Q: What is the target, and what is its site like?

A: It is a MarR-type helix-turn-helix protein from Paenibacillus. The site is mostly helical, with one loop stretch, and mixes hydrophobic and charged side chains.

Q: The target sequence is: MDIQDQSAVGRLMEVMRQLRRSQIHKVSFEGYNPSMVRVLFLLGRRGSPLAGLTVSEISSLMEVTPPTVTPLIKTLEADGLVLRINDQEDRRVVRVRLTEKGRALYQRAREMNFAFMKRISEHLGEEKTEQLADLLEEVVDYMRTRTPEE

The starting 64-residue minibinder is: EEEEEEELIELFDDAFIFFLSISEAIEEEESSSGSDDEETDEYEDFLFFLAFAFYFAAFRAFLK

Computed backbone of the complex, before any changes:
Amino acid sequence: MDIQDQSAVGRLMEVMRQLRRSQIHKVSFEGYNPSMVRVLFLLGRRGSPLAGLTVSEISSLMEVTPPTVTPLIKTLEADGLVLRINDQEDRRVVRVRLTEKGRALYQRAREMNFAFMKRISEHLGEEKTEQLADLLEEVVDYMRTRTPEE
Amino acid sequence: EEEEEEELIELFDDAFIFFLSISEAIEEEESSSGSDDEETDEYEDFLFFLAFAFYFAAFRAFLK
């Protein structure tokens, strides 16, 4: 490695590449892939315990098409994590809600999410965690300023 | 008021969901046989980094 290629920008780009290659985003929680985890979070945060969400609402919130959502719901239903319920006012509308088992899994996933970030913070220590957060926030703010749509 | 606590919890959960969504989208692009541009890979590295940055910032806010 040439020392002269170790500019701050070059180092940053390599760190970003290594971060993505580390596959931290491959959060397989208790055998469920990231898309299924997203569905659980949406149902837990947005769904009424009684009414749940329609497939259309889930599709919209995930920014994918309904055919993409249906297999995820089928898998979660087969595992007893969600229930499909016909809407009382329109039988053609299917709503999806968490079961007790599904809600328990959702809560454990939330705890895992917090624990993951907490482990990073503990490794760095409080001072470095604050410094990193400050620097990352500056980058985020800069990128937001560069897209002046509204 | 309790809006501050609810906002922080919602922000952290939303940042996590967003991070996962960006990660899934990038993986789908990598699986495509049409993606052979190294400049595209650098852009995807940067998008992943931004999603993580937002996720980490939400975590710090949650800790206060």
């Amino acid at each position: 490695m040439d020392i002269q290629d170790q500019s701050a920008v070059g180092r940053l780009m390599e760190v970003m590449r290594q971060l993505r290659r580390s596959q931290i985003h491959k959060v397989s929680f208790e055998g469920y892939n990231p898309s299924m985890v997203r569905v659980l979070f949406l149902l837990g945060r947005r769904g009424s315990p009684l009414a749940g969400l329609t497939v259309s609402e889930i599709s919209s919130l995930m920014e994918v098409t309904p055919p993409t959502v249906t297999p995820l719901i089928k898998t979660l239903e087969a595992d007893g994590l969600v229930l499909r319920i016909n809407d009382q006012e329109d039988r053609r509308v299917v709503r999806v809600r968490l079961t007790e088992k599904g809600r328990a899994l959702y809560q454990r996933a939330r705890e895992m999410n917090f624990a993951f970030m907490k482990r990073i913070s503990e490794h760095l220590g409080e001072e470095k965690t604050e410094q990193l957060a400050d620097l990352l926030e500056e980058v985020v703010d800069y990128m937001r300023t560069r897209t002046p749509e509204e | 008021e309790e809006e501050e606590e609810e906002e922080l919890i919602e922000l952290f959960d939303d940042a996590f969901i967003f991070f996962l969504s960006i990660s899934e989208a990038i993986e789908e692009e990598e699986s495509s046989s049409g993606s052979d541009d190294e400049e595209t890979d650098e852009y995807e590295d940067f998008l992943f980094f931004l999603a993580f940055a937002f996720y980490f910032a939400a975590f710090r806010a949650f800790l206060k």

How is each mutant judged?

A: Against the parent, the best binder so far. All structures and binding changes are computed predictions, not measurements.

Q: Does the binder swap Phe16Trp make association less stable?

A: No, predicted stability is about the same, so Phe16 stays. The larger ring keeps target Phe41 and Asn113 and adds Val37, Ala109 and Met112, without evident benefit.

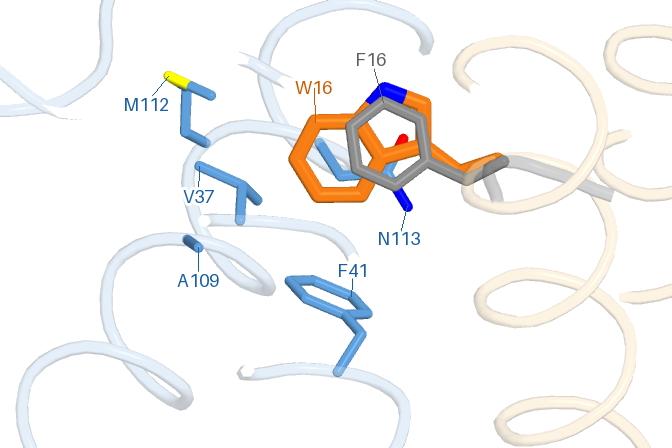
Phe16Trp near target Phe41 and Asn113, with the old side chain gray, the new orange and target residues blue. Only one of the repeated predictions is pictured each time, with dashes for its possible hydrogen bonds; some don't hold up in repeat predictions, and the text doesn't count them.

Q: Does Phe48Tyr gain or lose affinity?

A: It gains predicted affinity and becomes the parent. The ring still rests against target Leu19, Arg20 and His25, but now hydrogen-bonds to His25 and the backbone of Ile24 and His25. The added hydroxyl probably anchors this target loop.

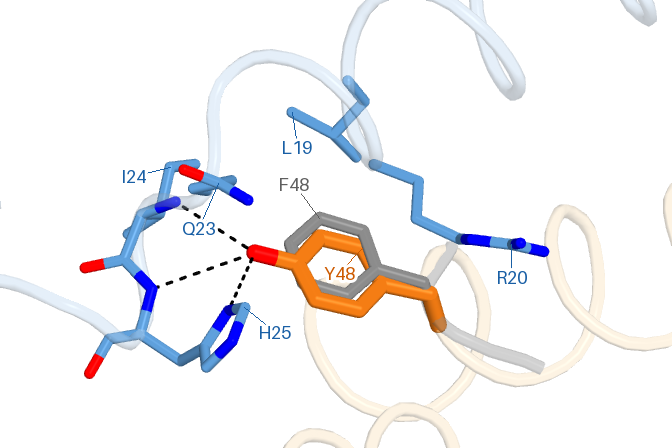
Phe48Tyr with target Leu19, Arg20, Ile24 and His25.

Q: Would Ala53His raise or lower binding?

A: Lower it sharply, by prediction, so it is dropped. Ala53, in the binder's second helix, sits against target Leu136. The mutant cannot be placed reliably, though a bulky polar ring plausibly fits this hydrophobic spot badly.

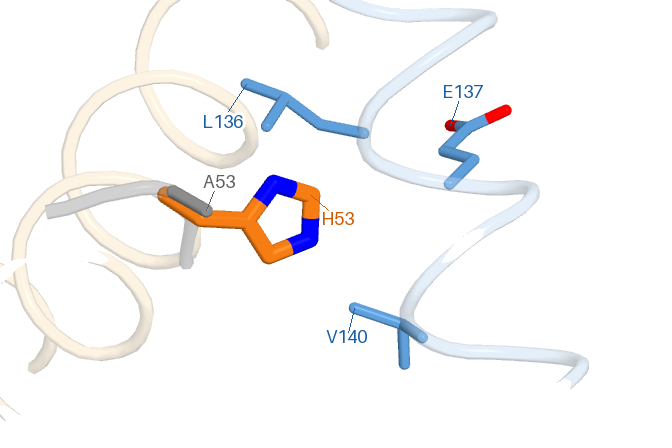
Ala53His with target Leu136, Glu137 and Val140.

Q: Is Lys64Leu expected to enhance or reduce affinity?

A: Neither is expected, and the parent stays. The terminal lysine only grazes target Glu130, and leucine finds no lasting partner, so little seems at stake.

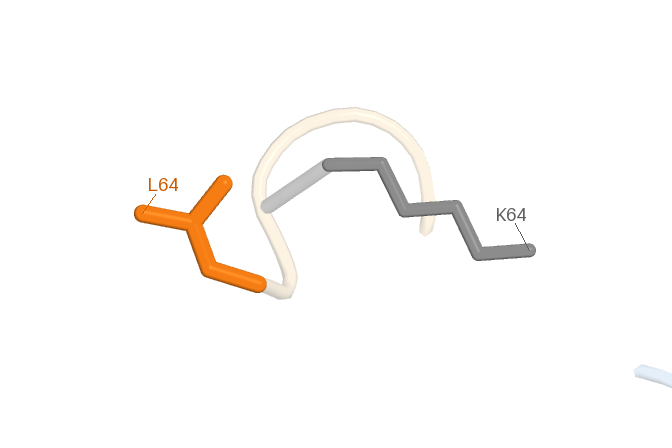
Lys64Leu, with the old binder overlaid on the new pose and no target residue close enough to draw.

Q: Do Phe19Leu and Glu44Gln together weaken or strengthen binding?

A: They weaken modelled binding and are discarded. Leucine loses the ring's contacts with target Ile24 and His25, while glutamine touches target Arg20 without the former salt bridge. Binder Tyr48 also loses its bond to the target's Ile24 backbone. Either swap could be responsible.

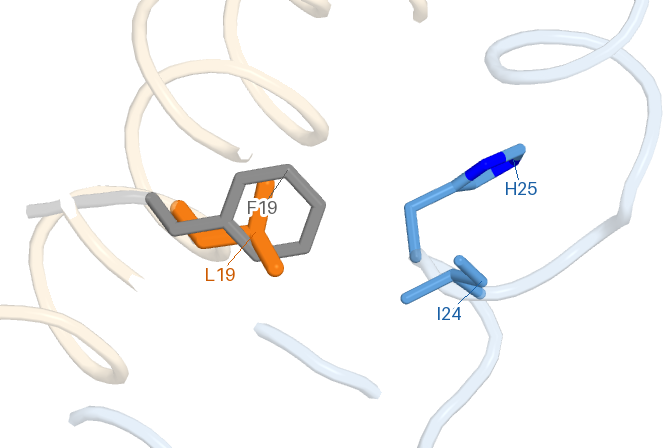
Phe19Leu with target Ile24 and His25.

Q: Do Phe16Tyr, Glu27Asp and Tyr48Met make association less stable?

A: Yes, it is predicted to be less stable, and none is kept. No reliable pose emerges to explain why. Methionine lacks the hydroxyl that bonds to the target loop, and aspartate may fall short of target His25 and Lys26, but no swap is isolated.

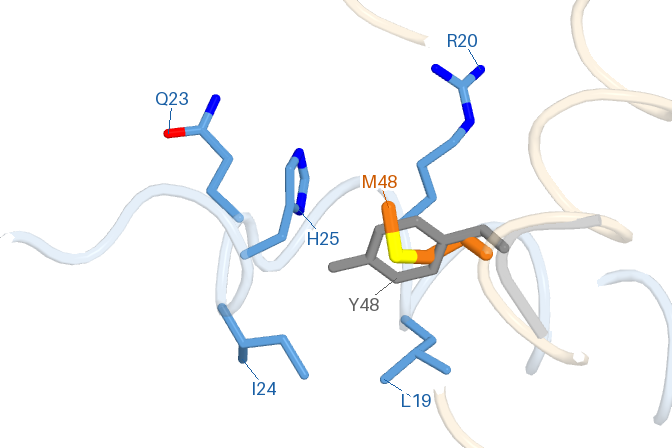
Tyr48Met with target Leu19, Arg20, Ile24 and His25.

Q: Tell me whether Glu44Leu with Leu63Thr gains or loses affinity.

A: It gains computed affinity, and both carry forward. Leu44 trades a salt bridge with target Arg20 for packing against it, while Thr63 keeps the contact with target Phe114. That bridge appears dispensable, though the credit cannot be divided.

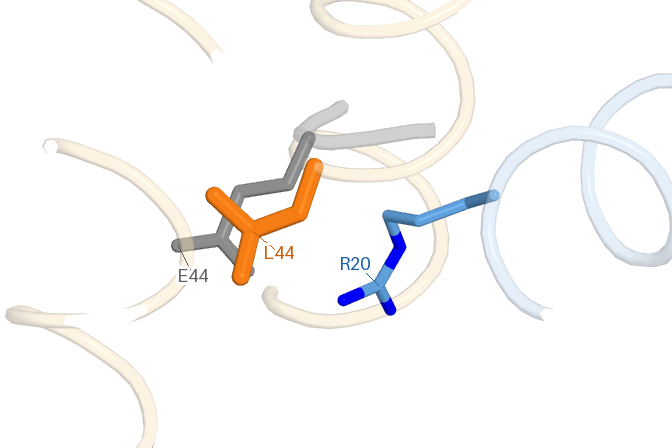
Glu44Leu with target Arg20.

Q: Relative to that parent, would Phe54Arg raise or lower binding?

A: It is predicted to raise it, and is kept. Phenylalanine has no stable target contact, whereas arginine lies against target Val140. Its long stem may supply packing while its charged tip stays in water.

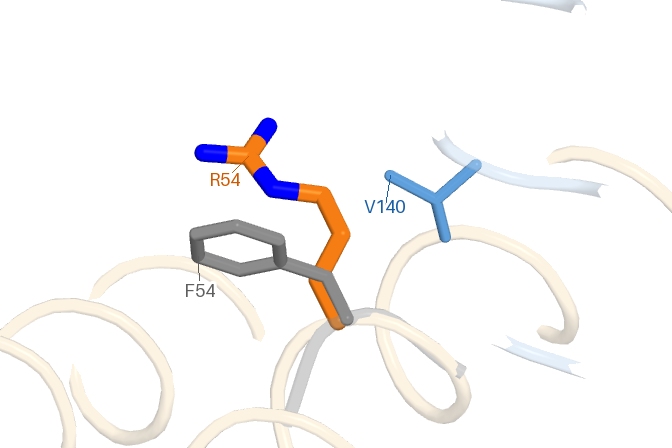
Phe54Arg with target Val140.

Q: Is Asp13Glu affinity-enhancing or affinity-reducing?

A: It is expected to be enhancing, and joins the parent. This first-helix position retains target Phe41 and the salt bridge to Arg110, gives up Arg45, and now also packs against Arg110. The extra methylene probably seats the same charge better.

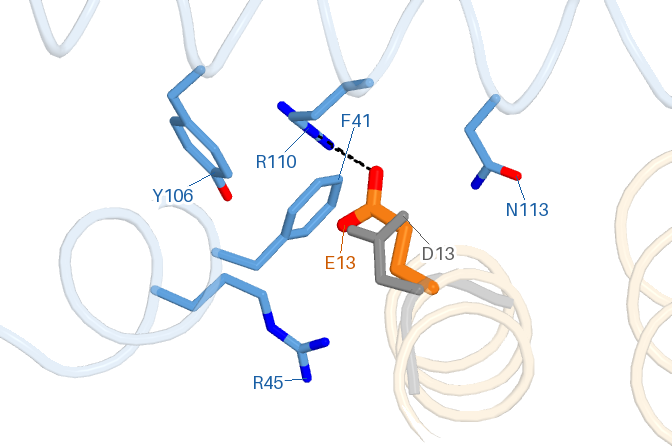
Asp13Glu with target Phe41, Arg45 and Arg110.

Q: Do Phe18Asp and Ser23Ala weaken or strengthen binding?

A: Neither; predicted binding is steady, so the parent stands. Position 18 has no persistent target partner in either form, and alanine meets target His25 as serine does, suggesting this hydroxyl adds little.

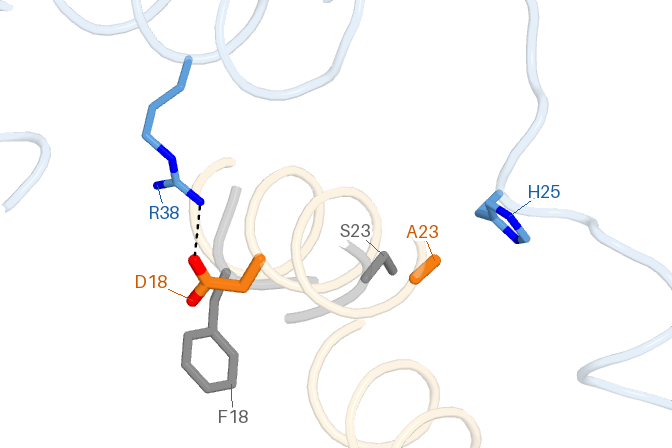
Ser23Ala and Phe18Asp with target His25 and Arg38.

Q: Do Ser21Glu, Glu27Arg and Asp41Met destabilize the association?

A: Yes, the modelled association is less stable, and they are dropped. Glu21 gains a salt bridge to target Arg38. However, Arg27 loses the hydrogen bond to target His25 and the bridge to Lys26, and Met41 loses the bridge to target Arg20. The losses apparently outweigh the gain.

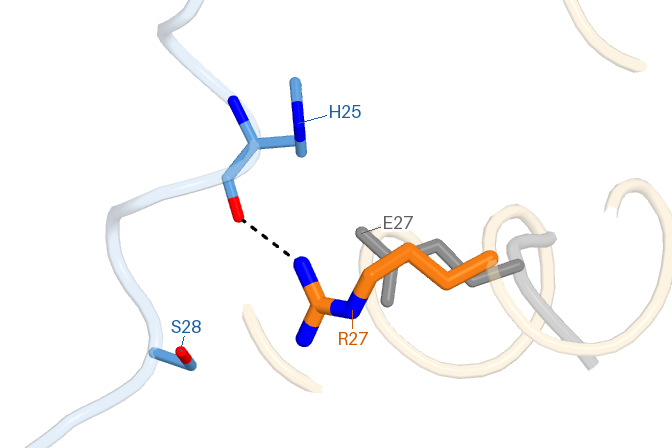
Glu27Arg with target His25 and Ser28, the old binder overlaid on the new pose.

Q: Does the mutant with Ala57Val, Ala61Arg and Phe62Leu gain or lose affinity?

A: It gains predicted affinity and becomes the parent. Val57 packs against target Leu136 and Glu137, where alanine only brushes the latter. Arg61 adds a salt bridge to target Glu137, and Leu62 still meets target Phe114. Fuller packing and charge pairing may both contribute.

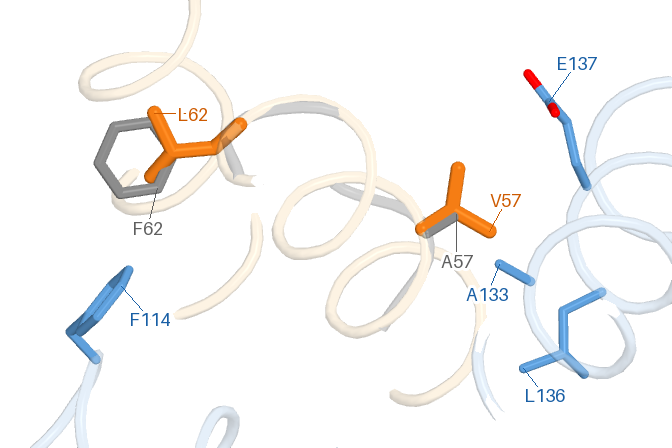
Ala57Val and Phe62Leu with target Phe114, Leu136 and Glu137.

Q: Would Tyr55Ala be expected to raise or lower binding?

A: A large drop is expected, so Tyr55 stays. Tyrosine hydrogen-bonds to target Asn113 and nestles against Asn113, Phe116 and Met117. Alanine scarcely reaches Met117, probably leaving a hollow in the interface.

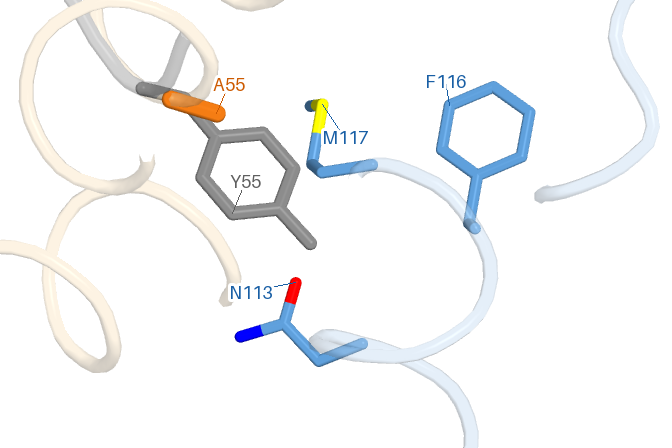
Tyr55Ala with target Asn113, Phe116 and Met117.

Q: Is Asp41Met alone enhancing or reducing?

A: It is expected to be neither, and is not kept. Methionine gives up a salt bridge and a backbone hydrogen bond with target Arg20, perhaps cheaply because binder Glu30 and Asp45 also pair with that arginine. This hints that the earlier triple mutant's loss comes from its other swaps.

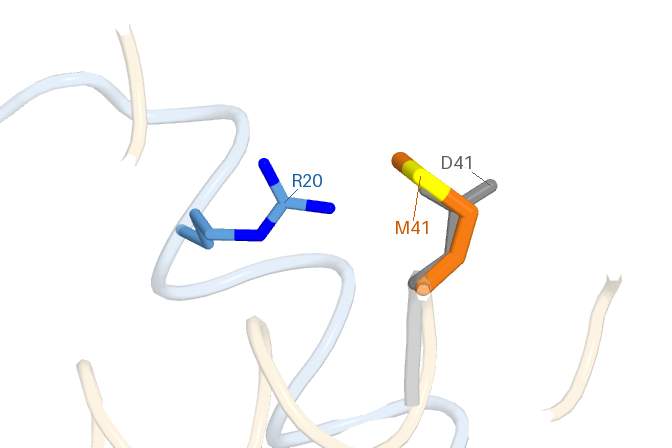
Asp41Met with target Arg20.

Q: Does Glu38Gln make association less stable?

A: No, computed stability is about the same, and the parent stays. Neither side chain holds a target contact, so the charge seems unimportant here.

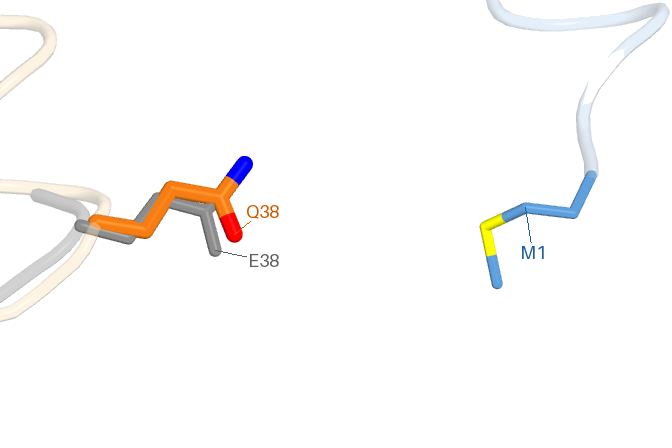
Glu38Gln with target Met1.

Q: Does Ala53Phe gain or lose affinity?

A: It loses predicted affinity and is discarded. The ring adds target Leu19 and Leu132 to Leu136, but binder Leu50, Arg54 and Phe56 lose target Met143, Val140 and Leu136, respectively. Taken with histidine, this suggests that even hydrophobic bulk here wedges the surfaces apart.

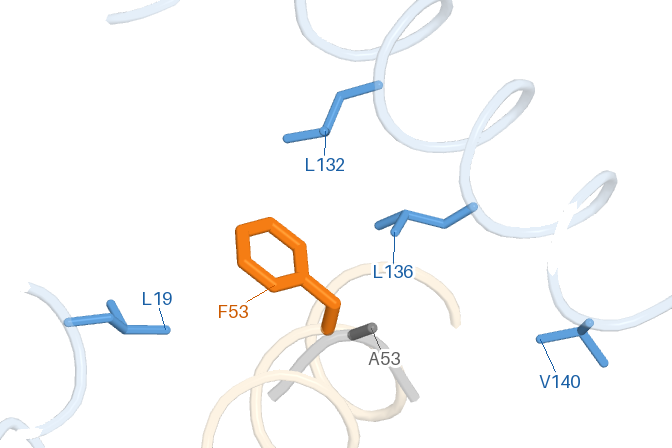
Ala53Phe with target Leu19, Leu132, Leu136 and Val140.

Q: Would Ile9Met raise or lower binding?

A: Neither; predicted binding is about unchanged, so Ile9 stays. Both side chains merely skim target Arg110, consistent with a peripheral position.

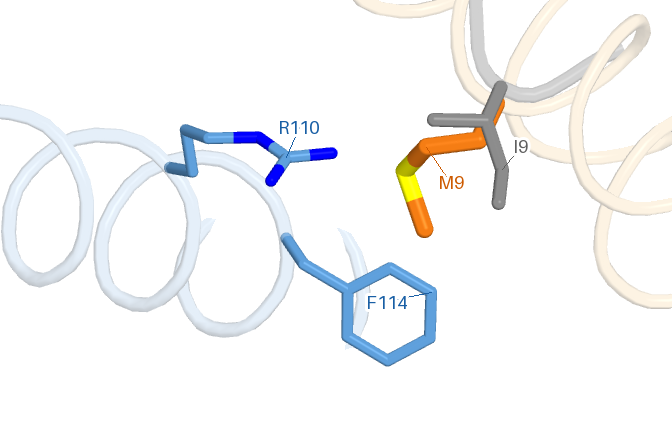
Ile9Met with target Arg110 and Phe114.

Q: Does Lys64Arg weaken or strengthen binding?

A: Modelled binding holds steady, and Lys64 remains. Arginine keeps the positive charge and, like lysine, hardly reaches target Glu130.

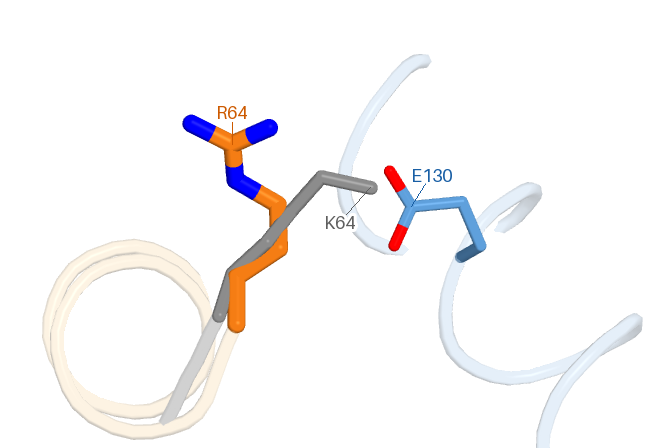
Lys64Arg with target Glu130.

Q: Which design is best overall?

A: The one carrying Asp13Glu, Glu44Leu, Phe48Tyr, Phe54Arg, Ala57Val, Ala61Arg, Phe62Leu and Leu63Thr. It is predicted to bind far better than the start, with a confidently modelled interface.

Its sequence is: EEEEEEELIELFEDAFIFFLSISEAIEEEESSSGSDDEETDEYLDFLYFLAFARYFVAFRRLTK

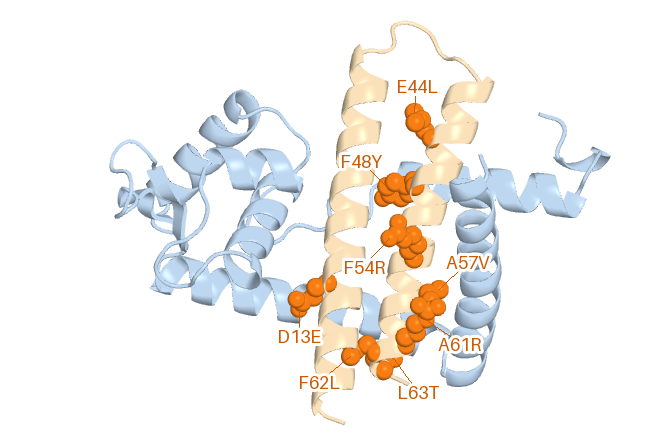
The final complex, with the target pale blue, the binder pale orange and side chains that differ from the start as orange spheres.

Q: What does this target want from a binder?

A: The predictions favor a hydrophobic face with hydrogen-bonding tyrosines: Tyr48 for the target's Ile24–His25 loop and Tyr55 for its Asn113. Binder Phe12, Phe49, Phe52, Phe56 and Phe59 supply much of the surrounding packing, though no swap tests them. Position 53 does best as alanine.

Around that face, they favor Glu13 reaching target Arg110 and Arg54 against target Val140. Binder Leu44, Val57 and Arg61 also look suitable, but are supported only in combinations.

They argue against bulk at 53 and against stripping the ring from 55. Less certainly, they discourage removing binder Phe19 or Glu27 from the target loop. Extra contacts alone are no guarantee, especially when neighboring residues lose theirs.